A single phenylalanine sets the tone of this binding site: it sits in a loop with an acidic residue on either side, a greasy aromatic ring in charged surroundings. The loop belongs to a DinB family protein from Actinomycetes, and the sequence here may be just one domain of it. Everything said here about structure and binding comes from computation, not from the laboratory, and whether any of these designs really binds is unknown.

The target chain: MTITDSCTKAELLASMDEQRRRIESVASVVDEIADLPTGVGTWTVRDTLCHLAVYYPEHEVDEQMAKLRRLAAAGSTNRRLDFDIDAANAERLRAYEGVPVSEILDIVTRARRRIRAEVEALDDAFLALPVAGTAWGDVVPVGRVVAESTCTHDEGHLDEIVRAVRAHDAALGAILS

The 77-residue minibinder that serves as the first parent: SEEERKVAETLEKRLQDGADAGSLDGVLVALATVPARFAKVQADVLAEFSEENPAFLKSQGVTAQDLEFFADQQPLQ

The two are predicted to dock like this:
Amino acid sequence: MTITDSCTKAELLASMDEQRRRIESVASVVDEIADLPTGVGTWTVRDTLCHLAVYYPEHEVDEQMAKLRRLAAAGSTNRRLDFDIDAANAERLRAYEGVPVSEILDIVTRARRRIRAEVEALDDAFLALPVAGTAWGDVVPVGRVVAESTCTHDEGHLDEIVRAVRAHDAALGAILS
Amino acid sequence: SEEERKVAETLEKRLQDGADAGSLDGVLVALATVPARFAKVQADVLAEFSEENPAFLKSQGVTAQDLEFFADQQPLQ
Repeated sequence: MTITDSCTKAELLASMDEQRRRIESVASVVDEIADLPTGVGTWTVRDTLCHLAVYYPEHEVDEQMAKLRRLAAAGSTNRRLDFDIDAANAERLRAYEGVPVSEILDIVTRARRRIRAEVEALDDAFLALPVAGTAWGDVVPVGRVVAESTCTHDEGHLDEIVRAVRAHDAALGAILS
Repeated sequence: SEEERKVAETLEKRLQDGADAGSLDGVLVALATVPARFAKVQADVLAEFSEENPAFLKSQGVTAQDLEFFADQQPLQ
């Protein structure tokens, strides 16, 4: 799945569809792998899935899209601030303490379907607008912000899950391919 | 609403605790954990915090606008 520097809508949607297929594959074996350490900090597969669920939940999609439009309007004078991302992520994982992992996966799937609908509604002119001061570059197109906030973010974490599972059990790893 | 008031009170305390400790990381983590649906509450609290804590902002080399942009960007990172 390839997203070029142009970060077109077609590329974004295709990547979102691939990451959703991969999430479904994880769901098919999740009971066998949920407690497996990923090798990323102290996170297990469950922790990574909880992160995906809390990161961009369905009920916040409207406000997330409003934030994206405000970022696009802000111009090139914005300044990036570094912070303890790991501390923030660890705090947010507590939102799903005790929730069955099958329910966590349902939450992710529903959110990603809603996010895809919003991205499909964006036009290419909007996706081409510049955003300054991002974690992914001093000036990047809106389409890069969308990719890194959605399908590329999911891709990275799903890669972590697949890598850990392959190292643990080759047959299960082959299912997640 | 009552949920919004609780979010505002929690955020106010965490921001002030960060400022009292001289910790920009503490301030930024507090902002990064506010759910997006409370963006207006966050913006109002942050504006008040910035107005009340100019010495802290200066000591950290940041402006109120820097914090506003950070808060708007958080779920997108």

That phenylalanine is the target's F83, flanked by D82 and D84. In the modelled complex, the binder's L28 and A32 (helix 2) and F70 (helix 5) pack against it. Charged pairs surround this greasy patch: the binder's R14 with the target's E91, R37 with E60, D66 with R79, and D72 with R70. The tail of helix 5 runs on toward the target's Y55, L71 and W136.

What happens if two helix 5 residues become branched and greasy, A71V + P75I? Predicted affinity rises, and this candidate becomes the parent. The binder's P75 touches only Q64 of the target and makes a backbone hydrogen bond to Y55. I75 gives up that bond but packs on Q64, K67, L68 and L71. Position 71 keeps its backbone hydrogen bond to K67 either way. The larger greasy surface at 75 probably helps, though the two swaps are not tested apart.

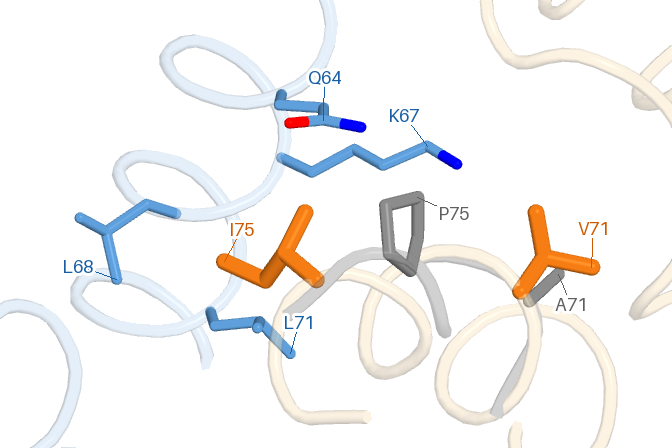
Close-up of A71V and P75I near target residues Q64, K67, L68 and L71, with the old side chains gray, the new ones orange and the target's residues blue. These views use one predicted model apiece and draw its polar contacts as dashes; the description keeps to bonds found in a majority of the models.

Can helix 2 take a longer acid while helix 5 takes a smaller greasy residue, D25E + F70V? Predicted affinity falls a long way, so the parent stays. The binder's E25 still hydrogen-bonds to the backbone of the target's D84 and adds packing on F83, but remains an acid close to an acid. F70 packs on both L81 and F83, whereas V70 reaches only L81. That loss of aromatic bulk against F83 may be part of the damage, but the pair cannot be separated.

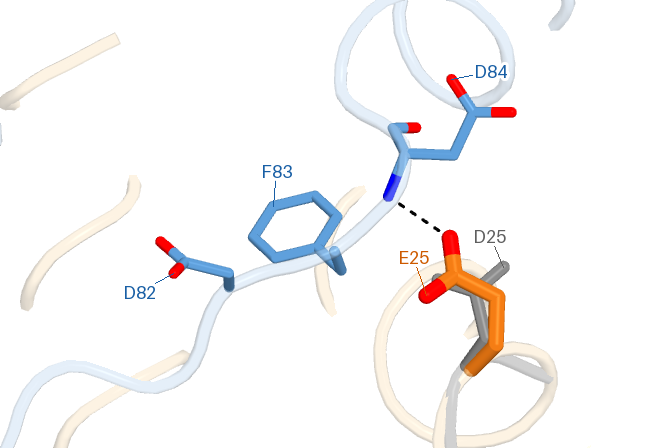
Close-up of D25E near target residues D82, F83 and D84.

Does it matter if a small helix 3 residue grows and a loop glycine gains a charge, A39V + G61D? Predicted affinity barely moves, and the parent is kept. The binder's V39 packs on the target's E63 just as A39 does. D61 keeps the backbone hydrogen bond that G61 makes to R79. With the main contacts preserved, a flat result is unsurprising.

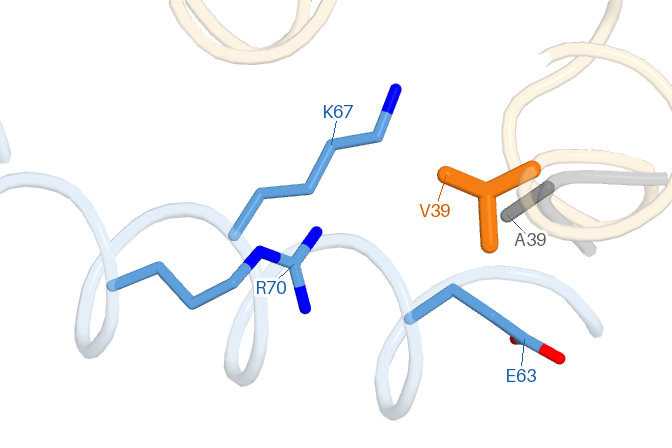
Close-up of A39V near target residues E63, K67 and R70.

Would a bigger aromatic at 70 work alongside a small polar residue at 72, F70W + D72S? Predicted affinity drops steeply, and the parent holds. In the parent, F70 packs on the target's L81 and F83, while D72 forms a salt bridge with R70 and also packs on K67 and L71. The model finds no trustworthy arrangement for the new pair, so there are no new contacts to compare. Serine cannot replace the aspartate's charge, which is one plausible cost, but tryptophan's share is unknown.

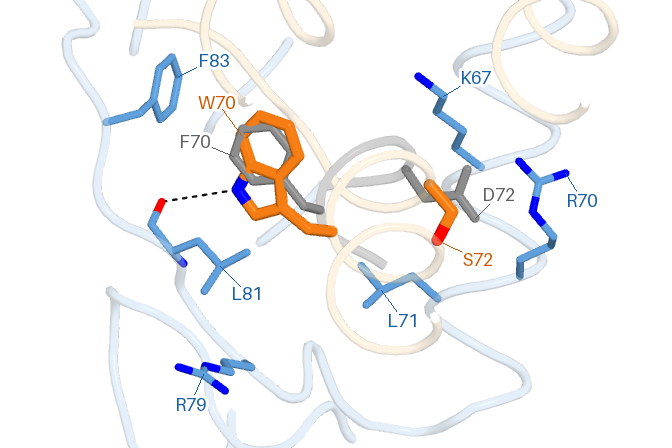
Close-up of F70W and D72S near target residues K67, R70, L71, R79, L81 and F83.

How does the end of the chain respond to L76M + Q77N? Predicted affinity rises, and this candidate is the new parent. The binder's M76 keeps its packing on the target's T134, W136 and V145 but lets go of L71. At 77, glutamine packs on F83, while the shorter asparagine packs on I85 instead. Nearby, F69 moves off L71 and R79 and onto A74 and T77. These are exchanges rather than clear gains, so the contacts do not say which swap brings the improvement.

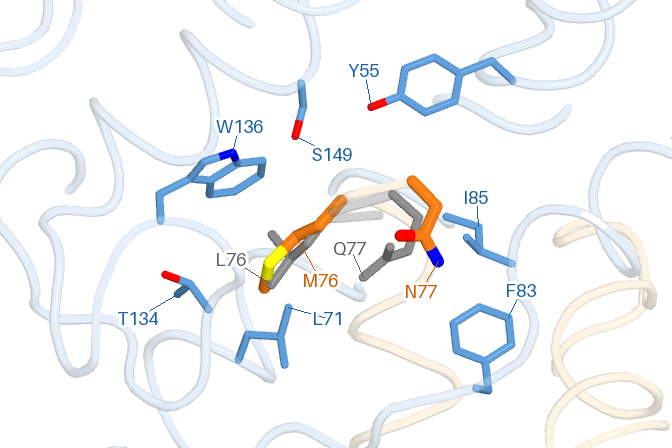
Close-up of L76M and Q77N near target residues Y55, L71, F83, I85, T134, W136 and S149.

Can helix 5 trade an aromatic for a polar residue while the tail does the reverse, F69N + N77Y? Predicted affinity is essentially unchanged, and the parent stays in place. The binder's F69 packs on the target's A74, T77 and N78, and N69 keeps only N78. Y77 holds on to I85, adds packing on F83, and makes backbone hydrogen bonds to Y55 and H153. The gains at 77 may offset the losses at 69, but the paired test cannot show it.

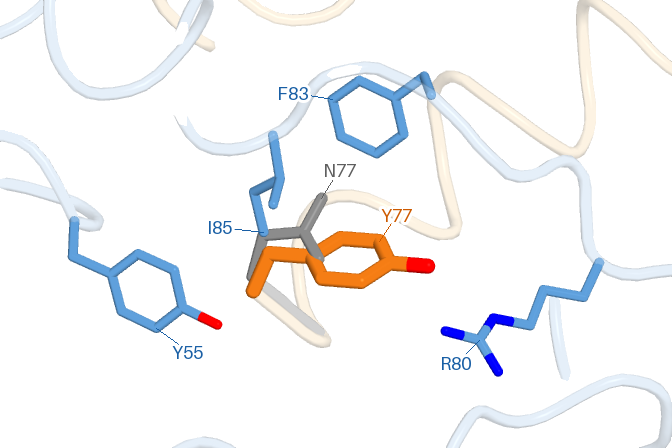
Close-up of N77Y near target residues Y55, R80, F83 and I85.

What about a larger ring on helix 2, a longer branch on helix 5 and a positive charge at the tail, L28F + V71I + N77K? Predicted affinity falls sharply, and the parent survives. The binder's F28 keeps L28's packing on the target's L81 and F83 and adds D82, yet the neighboring D25 loses all its contacts with D84. I71 retains the backbone hydrogen bond to K67. N77's packing on I85 fades to a light touch on I85, Y55, N89 and R92. Lysine near R92 puts two positive charges close together, a likely handicap, though not a proven cause.

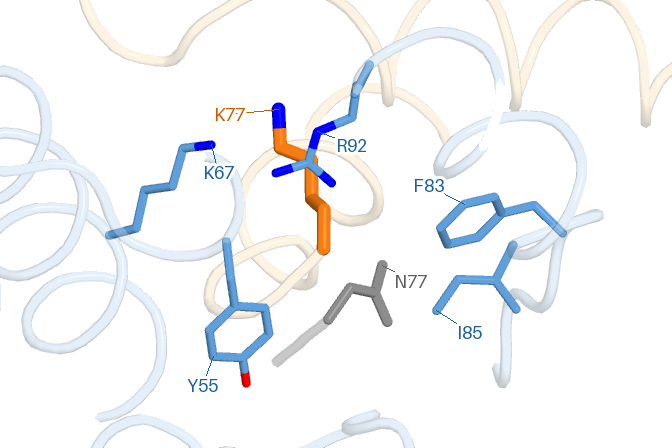
Close-up of N77K near target residues Y55, K67, F83, I85 and R92.

Can tyrosines stand in for two greasy contacts while an arginine gives way to valine, R14V + L28Y + F70Y? Predicted affinity plunges, and the parent is unchanged. Before the swaps, the binder's R14 pairs with the target's E91, while L28 and F70 both pack on L81 and F83. Afterward the model cannot place the binder reliably, so the new contacts are unknown. Valine certainly cannot form the charged pair with E91, and the tyrosines bring polar groups to a greasy patch. Either could contribute.

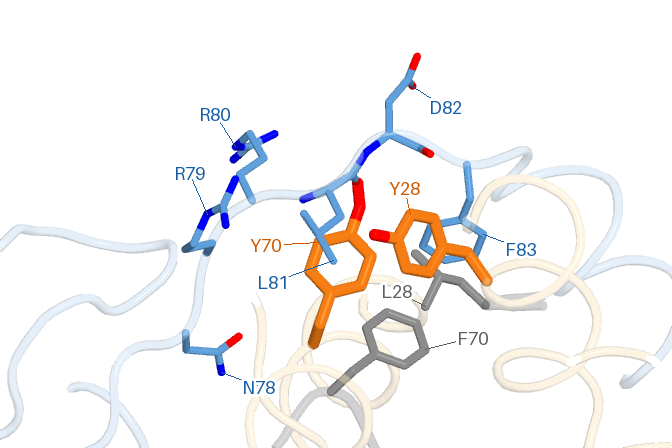
Close-up of L28Y and F70Y near target residues N78, R79, R80, L81, D82 and F83.

Does phenylalanine at 28 fare differently when an acid on helix 5 turns greasy, L28F + D66I? Predicted affinity again falls heavily, and the parent remains. The binder's L28 packs on the target's L81 and F83, and D66 holds a salt bridge with R79. No dependable pose emerges for the candidate. Isoleucine has no charge to offer R79, so losing that pair is a reasonable suspect, but L28F may weigh in too.

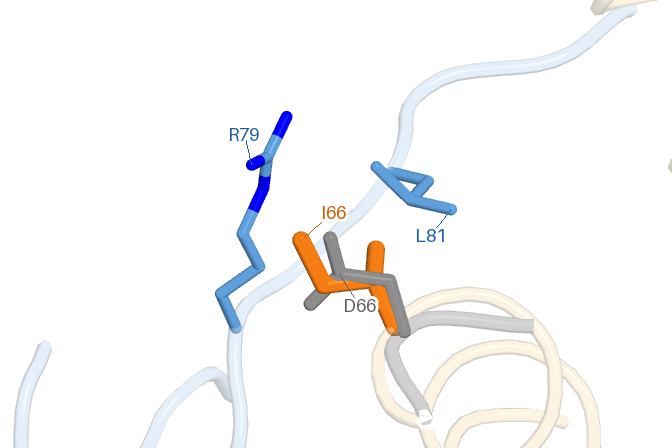
Close-up of D66I, laid onto the earlier design's pose, near target residues R79 and L81.

Can helix 2 be trimmed and made more polar, with a shorter amide on helix 5, through D25G + V29T + Q74N? Predicted affinity falls far below the parent's, and the parent is kept. The binder's D25 packs on the target's F83 and D84 and hydrogen-bonds to D84's backbone; G25 has no side chain to do either and makes no lasting contact. V29 packs on D84 and A88, while T29 only grazes F83 and D84. Position 74 has a faint contact with F83 before and after. The lost helix 2 contacts probably matter most, without showing which swap costs more.

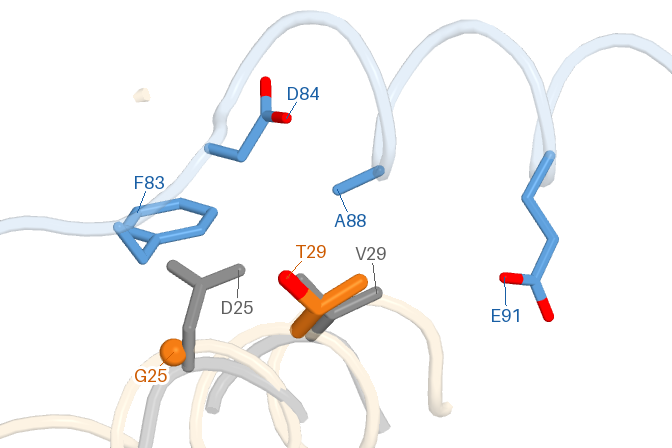
Close-up of D25G and V29T near target residues F83, D84, A88 and E91.

What if three polar or small positions are reworked together, R37H + A39E + D72Q? Predicted affinity falls far, and the parent stands. The binder's R37 pairs with the target's E60 and hydrogen-bonds to H59; H37 only packs on H59. E39 gains a salt bridge with R70 and packing on K67, but sits near the like-charged E63. Q72 loses D72's salt bridge with R70 and touches K67 and L71 only lightly. The new charged pair apparently does not make up for the two lost ones.

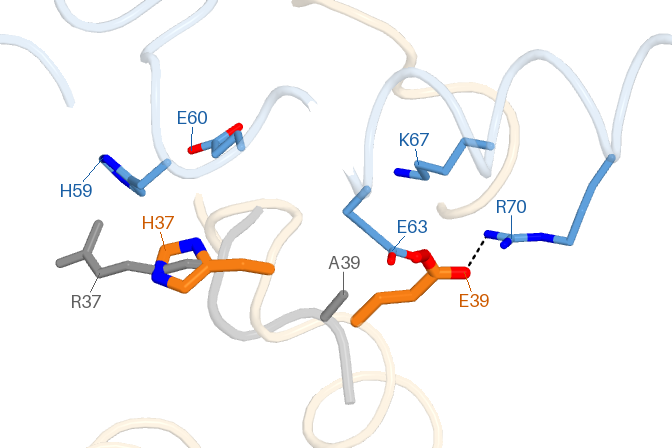
Close-up of R37H and A39E near target residues H59, E60, E63, K67 and R70.

Can an acid become its neutral amide, a threonine become valine, and F69 become polar, all at once, in D25N + T33V + F69N? Predicted affinity rises, and this candidate becomes the parent. The binder's N25 keeps the hydrogen bond to the backbone of the target's D84 without placing a negative charge beside it. V33 packs on A88, E91 and R92, as T33 does. N69 merely brushes L71, A74, T77 and N78, where F69 packs firmly on the last three. Easing the repulsion at D84 is a likely benefit, but the three swaps share the credit unresolved.

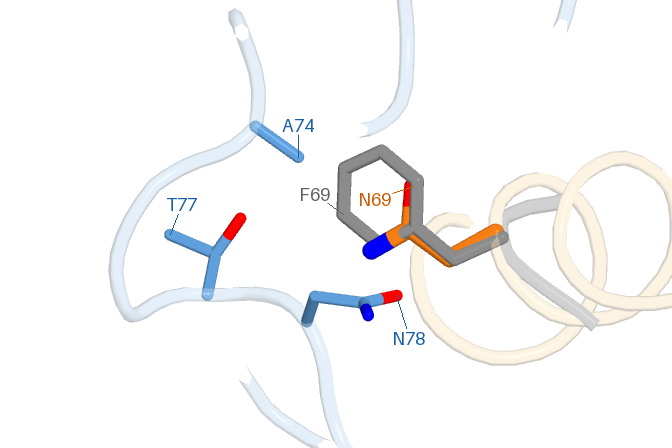
Close-up of F69N near target residues A74, T77 and N78.

Is there room for two tryptophans if the helix 1 charge is kept, R14K + G61W + V71W? Predicted affinity falls steeply, and the parent stays. The binder's K14 still pairs with the target's E91, and W61 keeps the backbone hydrogen bond to R79. W71 even adds packing on K67. Elsewhere, though, I75 loses its backbone hydrogen bond to S149, and M76 loses T134 and V145. Bulky tryptophan may disturb the tail's fit, but the directly swapped positions do not explain the size of the fall.

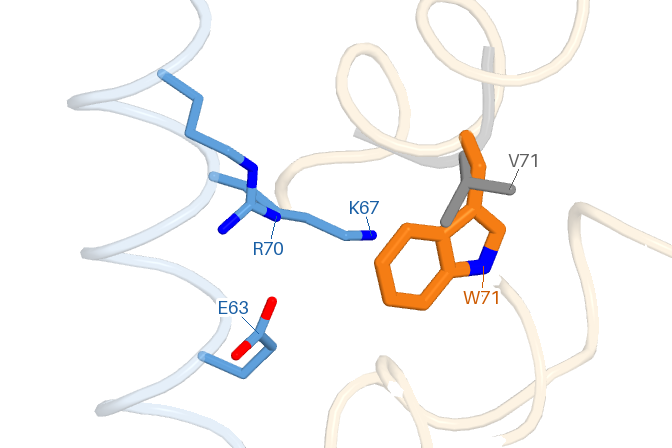
Close-up of V71W near target residues E63, K67 and R70.

How does the interface take a charge on helix 2, a smaller neighbor and a longer acid on helix 5, A32R + V33A + D72E? Predicted affinity drops a long way, and the parent is retained. The binder's R32 still packs on the target's F83. V33's packing on A88, E91 and R92 shrinks to a brush with E91 in A33. E72 keeps the salt bridge with R70 and packing on L71 but loses K67. I75 also loses backbone hydrogen bonds to Y55 and S149. Alanine's smaller size plausibly explains the loss at 33, but not necessarily the whole result.

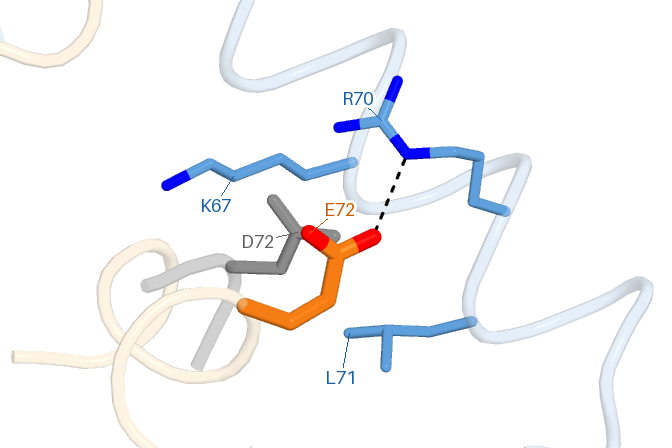
Close-up of D72E near target residues K67, R70 and L71.

Can neighboring polar residues on helix 5 both turn greasy, D72V + Q73L? Predicted affinity falls, though less severely than in many of the candidates above, and the parent is unchanged. The binder's V72 packs on the target's L71 but loses K67 and the salt bridge with R70. Q73 hydrogen-bonds to N78 and to the backbone of R79; L73 has only packing, on L71 and N78. Both swaps remove polar partnerships that greasy side chains cannot replace, which likely accounts for some of the loss.

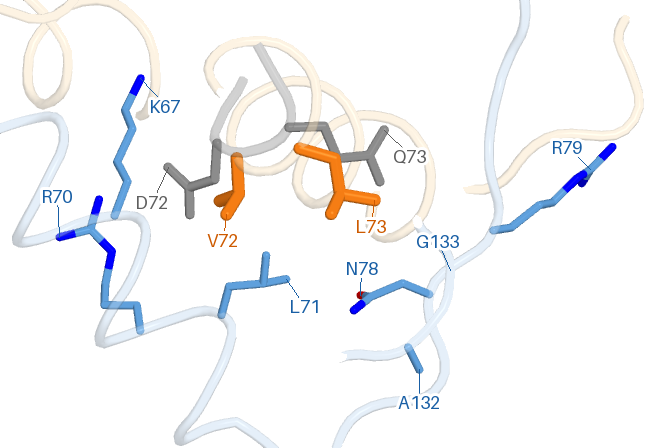
Close-up of D72V and Q73L near target residues K67, R70, L71, N78, R79, A132 and G133.

What if the acid moves off 72 and a new one appears at 70, F70D + D72S? Predicted affinity falls dramatically, and the parent holds. The binder's D70 hydrogen-bonds to the backbone of the target's L81 and packs on it, but F70's contact with F83 is gone. S72 still packs on L71, without the salt bridge to R70 or the contact with K67. A charged residue is a poor match for F83's greasy ring, a probable cost alongside the broken charged pair.

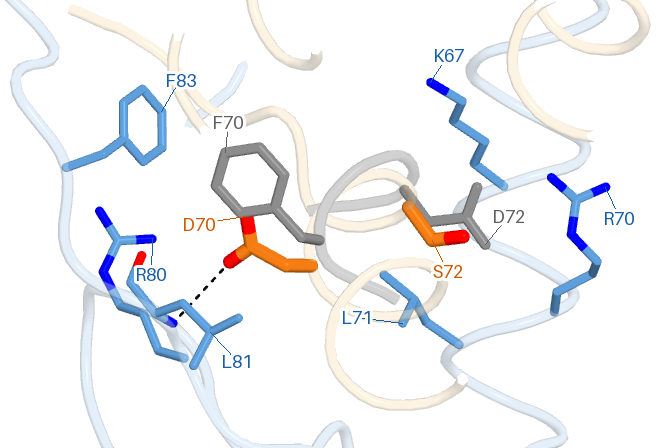
Close-up of F70D and D72S near target residues K67, R70, L71, R80, L81 and F83.

Will smaller side chains do at 28 and 77, L28A + N77S? Predicted affinity falls far, and the parent stays put. The binder's A28 still packs on the target's F83 but no longer reaches L81. S77 gives up I85 for slight contacts with Y55 and R80. I75 also loses packing on L71 and its backbone hydrogen bond to Y55. Reduced greasy contact is the likely theme, with the two swaps' shares unknown.

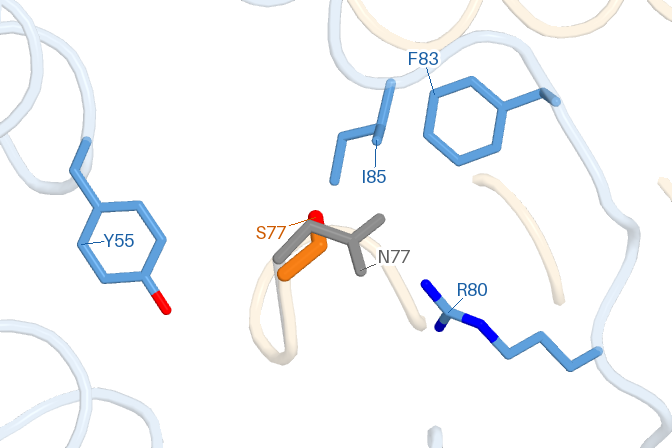
Close-up of N77S near target residues Y55, R80, F83 and I85.

Could the R79 corner accept bulk, with a tyrosine nearby, in G61L + D66W + V71Y? Predicted affinity collapses, and the parent is kept. In that parent, the binder's G61 makes a backbone hydrogen bond to the target's R79, D66 forms a salt bridge with the same residue, and V71 lightly touches K67. The candidate yields no believable pose, so its contacts cannot be read. Tryptophan has no negative charge for R79, a likely loss, but the leucine and tyrosine may also contribute.

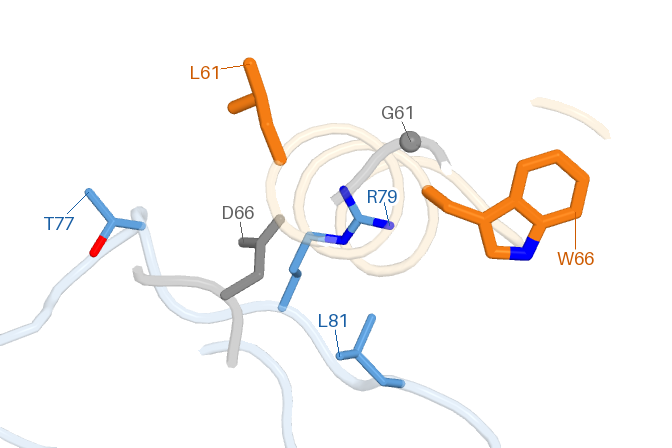
Close-up of G61L and D66W, laid onto the earlier design's pose, near target residues T77, R79 and L81.

The best design overall is therefore the parent carrying A71V + P75I + L76M + Q77N + D25N + T33V + F69N, with predicted affinity far above that of the starting design: SEEERKVAETLEKRLQDGADAGSLNGVLVALAVVPARFAKVQADVLAEFSEENPAFLKSQGVTAQDLENFVDQQIMN

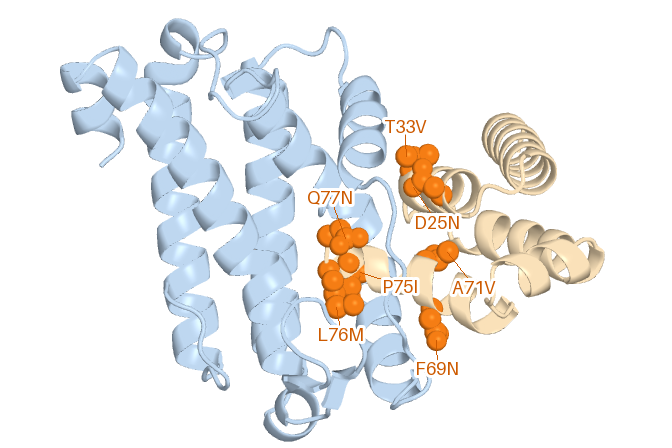
The whole final complex, with the target pale blue, the binder pale orange and the side chains that differ from the start shown as orange spheres.

What does this target want from a binder? The predictions favor a greasy center around the target's L81 and F83, framed by well-matched charges. Leucine at binder position 28 and phenylalanine at 70 serve that center; every replacement tried at either position comes with a large predicted fall, though always in company with other swaps. On helix 2, valine suits 29 and 33, next to A88. At 25, a neutral asparagine keeps the hydrogen bond to D84's backbone without adding another acid, while the glutamate and glycine candidates both do badly.

The charged frame calls for arginine at 14 facing E91, arginine at 37 facing E60, and aspartate at 66 and 72 facing R79 and R70. Keeping the charge is not always enough: the candidates with R14K and D72E also fall, but each includes other swaps that could be responsible. Glutamine at 73 adds polar contacts with N78 and R79.

Along the tail, the predictions favor isoleucine at 75 against L68 and L71, methionine at 76 near W136, and asparagine at 77 beside I85. Tyrosine at 77 looks tolerable, while lysine and serine appear in candidates that fall far. Position 69 can be polar, and 39 accepts alanine or valine.

The things to avoid are polar or undersized residues against F83, the loss of a charged partner, and an acid crowding D84. Large side chains at 61 and 71 also look risky, though none is tested alone.